# Designing a minibinder for an HTH asnC-type domain-containing protein

The target is an HTH asnC-type domain-containing protein from Pseudomonadota.

Target sequence: MTAKALDRTDLKILDVLQQDARITNQALGERVALSPSACLARVRALEAKGLIRGYHAHVAVDRIRSATVVLAQVTFKQHALEEFTEFDRRILAMPEVVEASRISGAHDYLLRVIVNDVHHWKDIARLLLGGDYGVEKIVSQFLMDEVKPFSGYPLVATSTDKRGE

Starting binder sequence: GDDDDEEKFEKLLDLAADLIDKAMKAYKKAGKKGSEALDDLAEVIFSDGPDPKEVLKEAKKLVKELKGVVDDDEYKDMVKKLKKFE

Predicted structure:
């Protein structure tokens, strides 16, 4: 079973959609040199393949409410699989934890947390430390400035075409 | 008693969190990235089983660094609040 390669037009469609997911098929077609109906067909095929995982608004929460962003690195006393499972279940249920990754190195997790203020974070952090998950320490770093927000993945090689079609 | 000590310790942790919050906001307004004193206090209060003496020590260091960063009335209030735990 061989994986089917995306063509250059598919990659360009994905590039454009990463920047403007509300683009019309007419405008997309002008960008990628396809008819609106051909764009629609390609976009639907990419969705059906699972290559577009969803569409979401990027909300400026700091302009809407009090928002403190915490980048939290969590370390466990022991690295038991059972403890990670219970911790995962807990943080998945916490809307304040907007991203979570298990990472290599000195810490076990990196969390991105949105709270009203540091008091709100203290309450959450004490819950995680005291919740019998085996958490030893949480290194809390407070986001001072977001220098380069996420704006999409690089989908086209900059120097060579590494795909033979 | 033990209940009074536990209540006092929780109030100290609340004060420490408040100091971190105010320091972070003051540093952001001043265009500063933060300070070692802020990071040190955060490390202490976000560890398992923080020592009240260490919390107070690190909180005093942070307040001292905020002199001239926060306004004078706010600085004096911070100093006054910390003295309640000495």
């Amino acid at each position: 079973m061989t994986a089917k390669a995306l063509d250059r037009t598919d990659l360009k469609i994905l590039d454009v959609l990463q920047q403007d997911a509300r683009i019309t098929n007419q405008a997309l077609g002008e960008r990628v040199a396809l008819s609106p109906s051909a764009c629609l067909a390609r976009v639907r095929a990419l969705e059906a393949k699972g290559l577009i995982r969803g569409y979401h608004a990027h909300v400026a929460v700091d302009r809407i409410r009090s928002a403190t962003v915490v980048l939290a690195q969590v370390t466990f006393k022991q690295h038991a699989l059972e403890e990670f499972t219970e911790f995962d279940r807990r943080i998945l249920a916490m809307p304040e934890v907007v991203e979570a990754s298990r990472i290599s190195g000195a810490h076990d997790y990196l969390l991105r947390v949105i709270v009203n203020d540091v008091h709100h974070w203290k309450d959450i952090a004490r819950l995680l430390l005291g919740g019998d998950y085996g958490v030893e320490k949480i290194v809390s770093q407070f986001l001072m400035d977001e220098v380069k927000p996420f704006s999409g993945y690089p989908l086209v090689a900059t120097s060579t075409d590494k795909r033979g079609e | 008693g033990d209940d009074d000590d536990e209540e006092k310790f929780e109030k100290l942790l609340d004060l420490a969190a408040d100091l971190i919050d105010k320091a972070m906001k003051a540093y952001k307004k001043a265009g500063k990235k933060g300070s070692e004193a802020l990071d040190d206090l955060a490390e202490v209060i976000f560890s398992d089983g923080p020592d009240p003496k260490e919390v107070l020590k690190e909180a005093k260091k942070l307040v001292k660094e905020l002199k001239g960063v926060v306004d004078d009335d706010e600085y004096k209030d911070m100093v006054k609040k910390l003295k309640k735990f000495e």

All structures and binding changes described here are computational predictions, not experimental observations.

## Variant 1: A17Q

What happens when A17, in the binder's first helix, becomes glutamine?

Predicted binding is greatly reduced, and the starting design stays. A17 rests against the target's V118, H119 and K122. With glutamine there, the binder cannot be placed reliably, so the new contacts are unknown. A plausible explanation is that the helix approaches the target too closely here to accommodate a longer side chain.

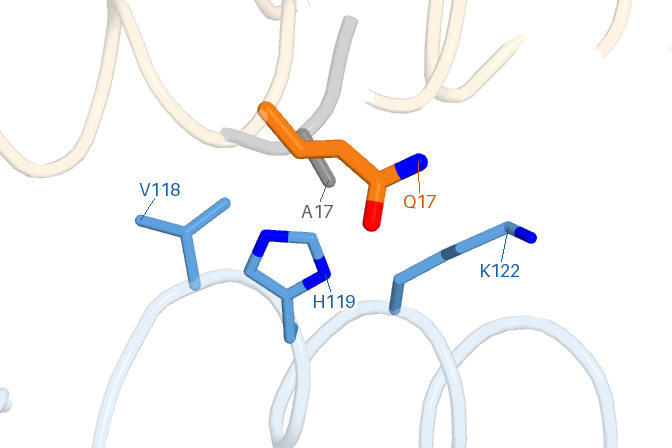
A17Q beside target residues V118, H119 and K122, with the old side chain in gray, the new one in orange and the target's residues in blue. Only one of the repeated predictions is pictured each time, with dashes for its possible hydrogen bonds; the text follows the consensus of the predictions, so the two can differ.

## Variant 2: F46H

Can histidine stand in for F46, in the loop after the binder's second helix?

This variant ranks far worse and is discarded. F46 lies against the target's W121, K122, A125 and S140, while its backbone hydrogen-bonds to that of I138. The histidine version has no dependable predicted arrangement. Histidine keeps a ring but is much more polar, which probably suits this largely nonpolar patch poorly.

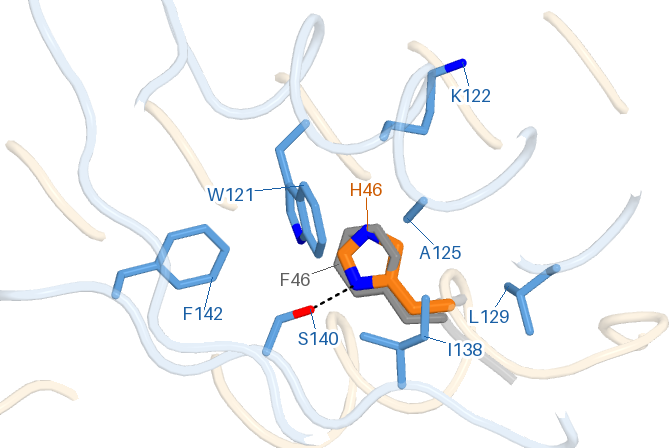
F46H with nearby target residues, including W121, K122, A125 and I138.

## Variant 3: F9L + S47V + D48K

How does the binder fare with F9L in its first helix and S47V + D48K in the loop?

Predicted binding is improved, making this the best design so far. Position 9 has no lasting target contact before or after. S47 skims the target's R126, L129 and E136, and valine skims L129, E136 and K137. D48 gives up a salt bridge to target K77 and a backbone hydrogen bond to E136, leaving lysine in light contact with L129, V135 and E136. Elsewhere, binder E10 gains a salt bridge to target K122.

These contacts do not clearly explain the gain, and no single mutation can be credited. All three are carried forward.

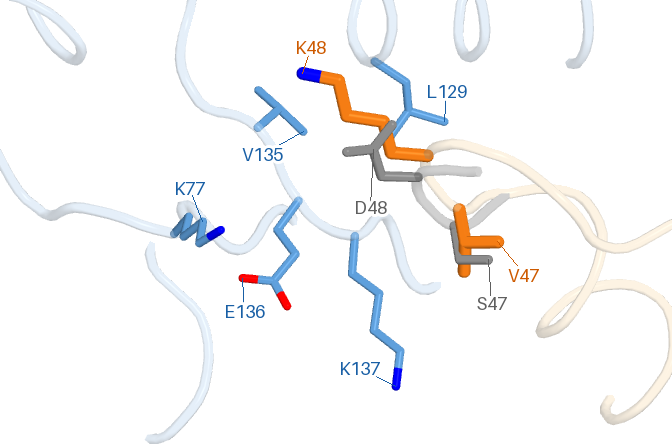
D48K and S47V near target residues K77, L129, V135, E136 and K137.

## Variant 4: K61D

What does reversing the charge of K61, in the binder's third helix, do?

Predicted binding is essentially unchanged, and the mutation is not kept. Neither lysine nor aspartate makes a persistent contact with the target, which probably explains why the charge matters so little.

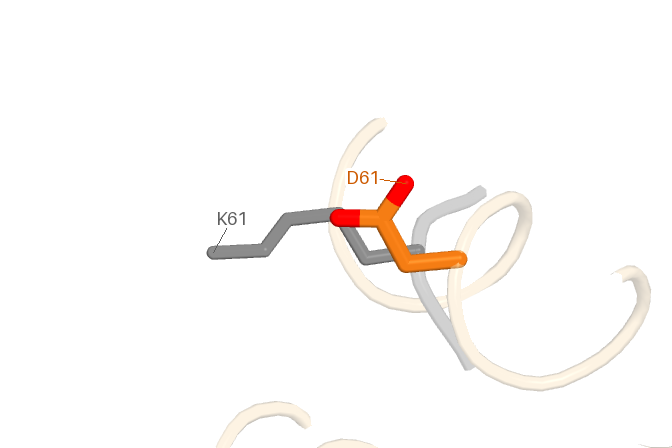
K61D, with no target residue close enough to be drawn.

## Variant 5: M24I

What follows from replacing M24, in the binder's first helix, with isoleucine?

Predicted affinity rises, and M24I joins the best design so far. Methionine touches the target's T68, F142 and M144, whereas isoleucine keeps only F142 and M144. The binder also loses its E10 salt bridge to target K122, its L13 contact with R126 and its A17 contact with K122.

The design therefore improves while shedding contacts. One possibility is that isoleucine, shorter and less flexible than methionine, fits the hydrophobic F142 and M144 surface more neatly.

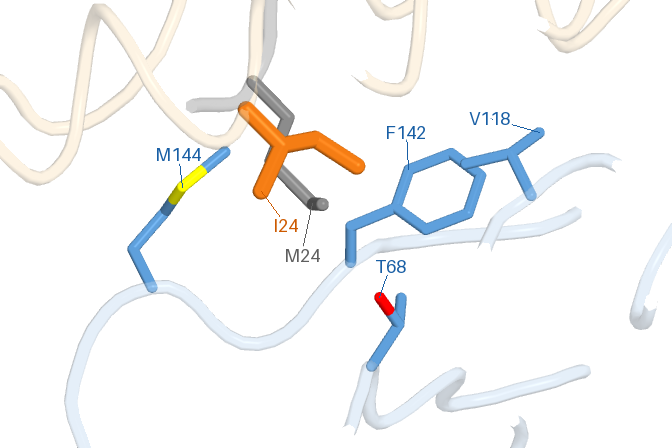
M24I beside target residues T68, V118, F142 and M144.

## Variant 6: L13E + A17T + D21H

What is the effect of L13E + A17T + D21H, all along one face of the binder's first helix?

The combination is predicted to destabilize the complex and is dropped. L13 only grazes target K122, while glutamate forms a salt bridge with R126. Threonine keeps the contacts of A17 with target V118 and H119, and histidine keeps those of D21 with D117 and V118. However, binder E10 loses the salt bridge it makes to R126 in the best design so far, and F46 loses touch with target A125.

The new salt bridge may merely replace the old one. Threonine may also crowd position 17, though its effect is not isolated.

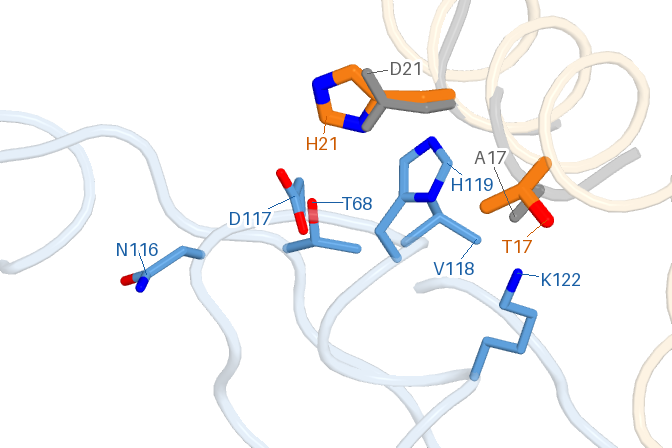
D21H and A17T near target residues D117, V118, H119 and K122.

## Variant 7: K28L

How does leucine compare with lysine at position 28 of the binder's first helix?

It ranks worse, so K28 stays. Both side chains lie against target M144, but with leucine the salt bridge between binder E43 and target K137 disappears. Lysine's long carbon chain may already supply the nonpolar contact that M144 needs. The local contacts do not explain why a salt bridge elsewhere is lost.

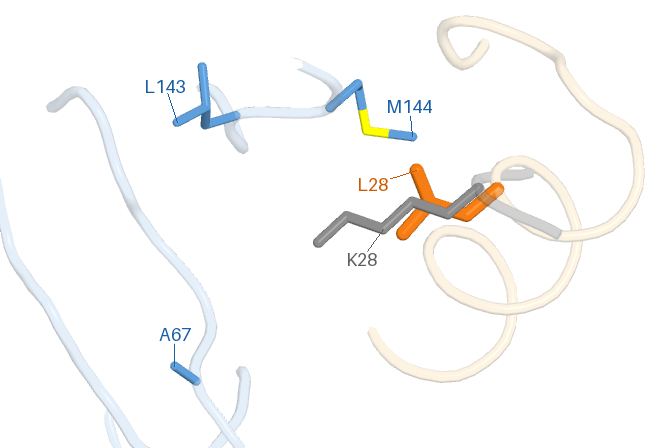
K28L beside target residues A67, L143 and M144.

## Variant 8: D21W + I24L + A42T

What comes of combining D21W + I24L in the binder's first helix with A42T in its second?

Predicted affinity falls, and none of these mutations is retained. Each new residue meets the same target partners as the old: D117 and V118 for position 21, F142 and M144 for position 24, and, faintly, S140 and F142 for position 42. Binder A17 gains contact with target K122, and D18 with H119, but the salt bridge from E43 to target K137 breaks.

The added bulk may shift the binder enough to cost that bridge, but the responsible mutation cannot be identified.

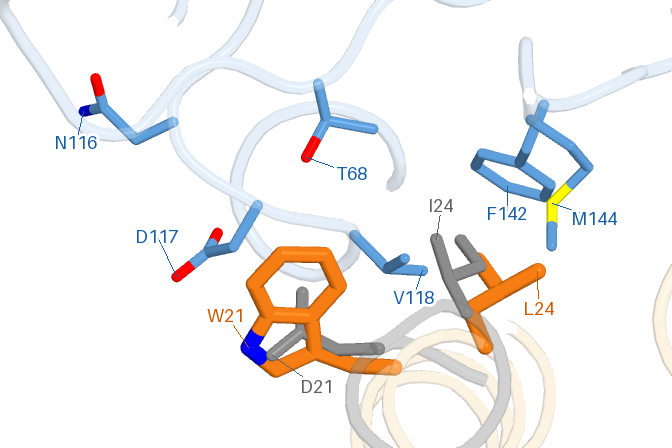
D21W and I24L near target residues D117, V118, F142 and M144.

## Variant 9: K32L

What happens if K32, in the loop between the binder's first two helices, becomes leucine?

The variant ranks about the same and is not adopted. Both residues only brush target M144. This position seems too peripheral for a more hydrophobic side chain to bury much surface.

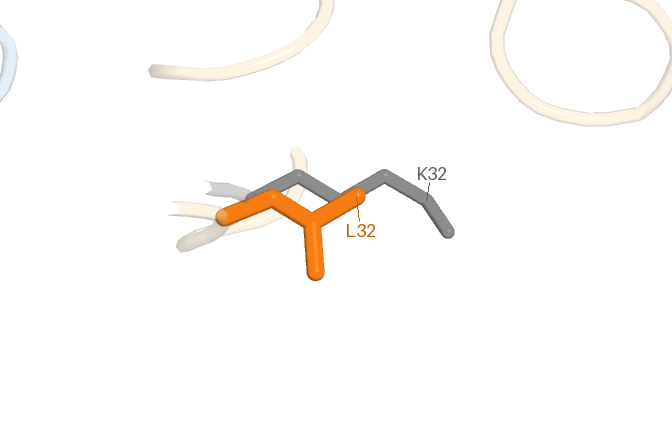
K32L, with no target residue close enough to be drawn.

## Variant 10: F46K

How does lysine perform in place of the binder's loop residue F46?

Predicted binding is reduced, and phenylalanine remains. Where F46 contacts target W121, K122, A125 and S140, lysine lies along A125 and I138 and hydrogen-bonds to S140 and the I138 backbone. Binder D14 and D18 pick up interactions with target H119, and A42 with F142. However, binder E10, D14 and E43 lose their salt bridges to target R126, K122 and K137, respectively.

A positive charge is probably unwelcome on a nonpolar patch bordered by basic residues, and the new hydrogen bonds do not appear to compensate.

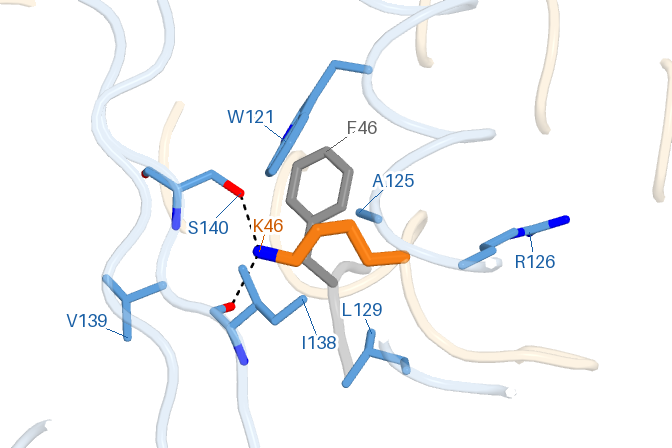
F46K among target residues including W121, A125, R126, I138 and S140.

## Variant 11: E10T + D21K + L38F

What results from E10T + D21K in the binder's first helix together with L38F in its second?

This set ranks worse and is set aside. Threonine at position 10 loses the salt bridge to target R126 and finds no stable replacement. Lysine at 21 keeps its contacts with target D117 and V118 and adds a salt bridge to D117. Position 38 goes from grazing target M144 to resting against F142 and M144. Binder F46 also reaches target F142, while A17 loses V118.

The losses at R126 and V118 may outweigh these attractive additions, although the mutations cannot be judged separately.

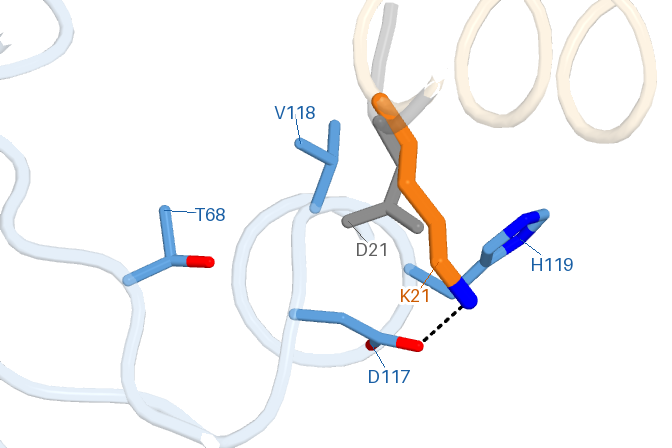
D21K near target residues T68, D117, V118 and H119.

## Variant 12: F46V

What does valine do in place of F46 in the binder's loop?

It is predicted to stabilize the complex and becomes part of the best design so far. Valine gives up the ring's contacts with target W121, K122 and S140, keeps A125 and adds I138. Meanwhile, binder L13 settles against target K122, D14 against H119, and A42 against F142.

A compact hydrophobic side chain may let both helices sit closer to the target. Unlike histidine and lysine, valine also keeps this position nonpolar.

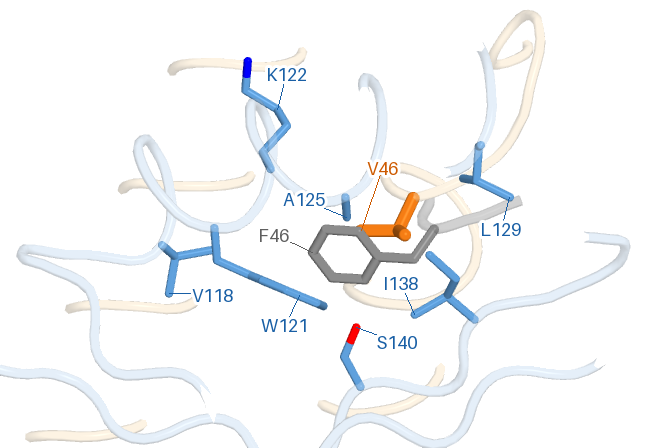
F46V among target residues including W121, K122, A125, I138 and S140.

## Variant 13: A17L + D18S + V46W

How does the design respond to A17L + D18S in the binder's first helix and V46W in its loop?

Predicted affinity falls sharply, and the variant is rejected. Leucine at 17 adds target K122 to the V118 and H119 contacts of alanine. Position 18 remains at the fringe of H119. Tryptophan keeps target A125 and trades I138 for V118, W121 and F142. Binder L13 and D14 both lose their interactions with target K122, including the salt bridge, and D14 now hydrogen-bonds to H119 instead of resting against it.

Larger residues at 17 and 46 may wedge the helix out of position. That fits the earlier results at both sites, without showing which matters more.

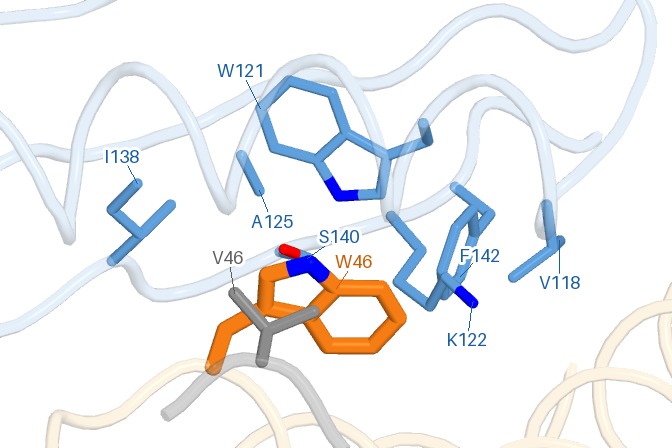
V46W among target residues including V118, W121, A125, I138 and F142.

## Variant 14: D14L + K33M + A42L

What is the outcome of D14L + K33M + A42L, in the binder's first helix, the following loop and the second helix?

This variant ranks far worse and goes no further. Leucine at 14 still touches target H119 but cannot form aspartate's salt bridge with K122. Methionine at 33 makes fuller contact with target M144 than lysine does, and leucine at 42 touches S140 as well as F142.

The lost charge pair is a likely contributor, and crowding at position 42 may be another. In this combination, extra hydrophobic contact is not enough.

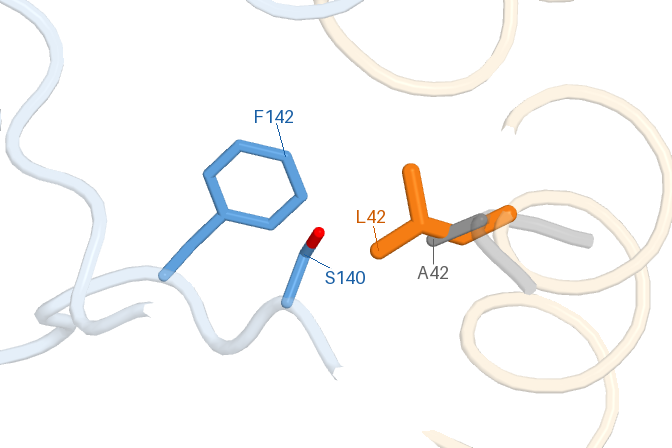
A42L beside target residues S140 and F142.

## Variant 15: D2S

What changes when D2, near the binder's N-terminus, becomes serine?

Predicted binding stays about level, so aspartate is left in place. Neither residue engages the target consistently, which suggests that this end of the helix contributes little.

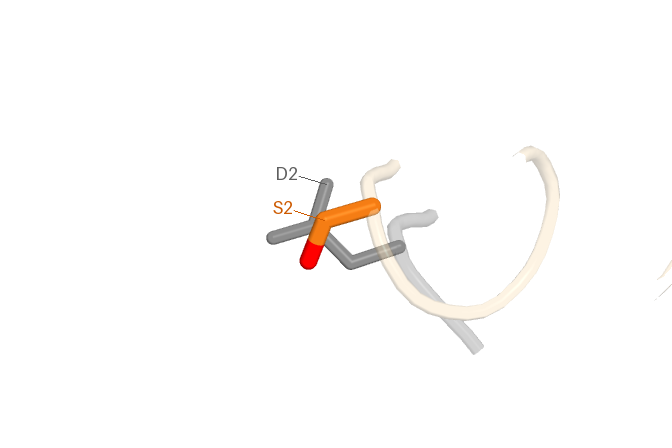
D2S, with no target residue close enough to be drawn.

## Variant 16: A17D + L38K + V46A

What happens with A17D in the binder's first helix, L38K in its second and V46A in the loop?

The mutations are predicted to destabilize the complex severely and are not kept. Aspartate at 17 retains the contacts with target V118 and H119, adding a hydrogen bond to H119 and a salt bridge to K122. Lysine at 38 lies against target M144, which leucine only skims. Alanine at 46 loses target I138 and makes only glancing contact with A125 and L129. Binder L13 also loses target K122.

Burying a charge at 17 may cost more than its new bonds return, and alanine may underfill the site at 46. Neither effect is isolated.

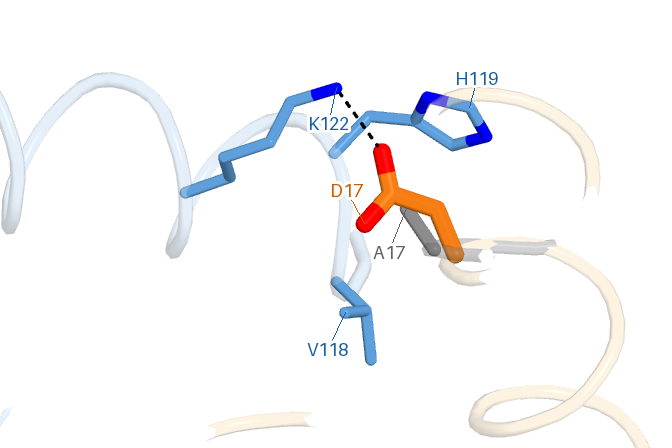
A17D beside target residues V118, H119 and K122.

## The final design

The overall best is variant 12, which carries F9L + M24I + F46V + S47V + D48K. It ranks far better than the starting design, and its interface is predicted with confidence.

Final binder sequence: GDDDDEEKLEKLLDLAADLIDKAIKAYKKAGKKGSEALDDLAEVIVVKGPDPKEVLKEAKKLVKELKGVVDDDEYKDMVKKLKKFE

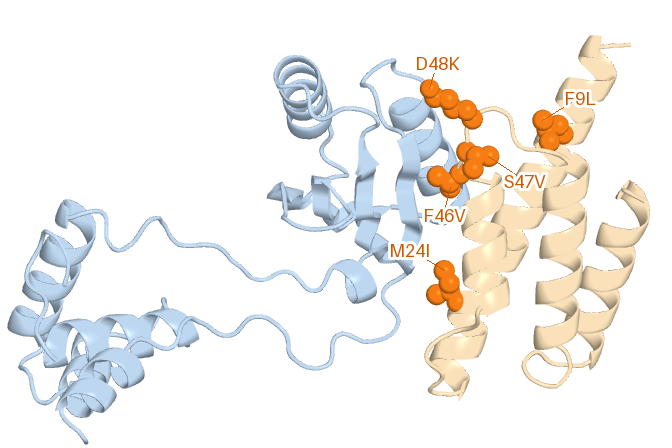
The whole final complex, with the target in pale blue, the binder in pale orange and the side chains that differ from the start as orange spheres.

## What this target wants from a binder

The predictions favor compact, nonpolar side chains at the center of the interface. Binder A17 fits against target V118 and H119, and every variant enlarging it ranks worse, though only glutamine is tested alone. Position 46 does best with valine against target A125 and I138, and poorly with histidine or lysine. Binder I20, I24 and A42 gather around target F142, with I20 also touching V118, and I24 and K28 covering M144.

Around this core, the predictions favor acidic residues facing the target's basic ones: binder E10 with R126, D14 with K122, and E43 with K137. Many poorer variants lose at least one of these bridges. Binder L13 also rests against target K122, and D21 hydrogen-bonds to the V118 backbone. Not every charge needs a complement, since D21 sits near target D117, and K48 lies against L129 close to target K77.

The changes to avoid are extra bulk at 17, polar side chains at 46, and new contacts that come at the expense of the existing salt bridges. The substitutions tried at peripheral binder positions 2, 32 and 61 make little predicted difference.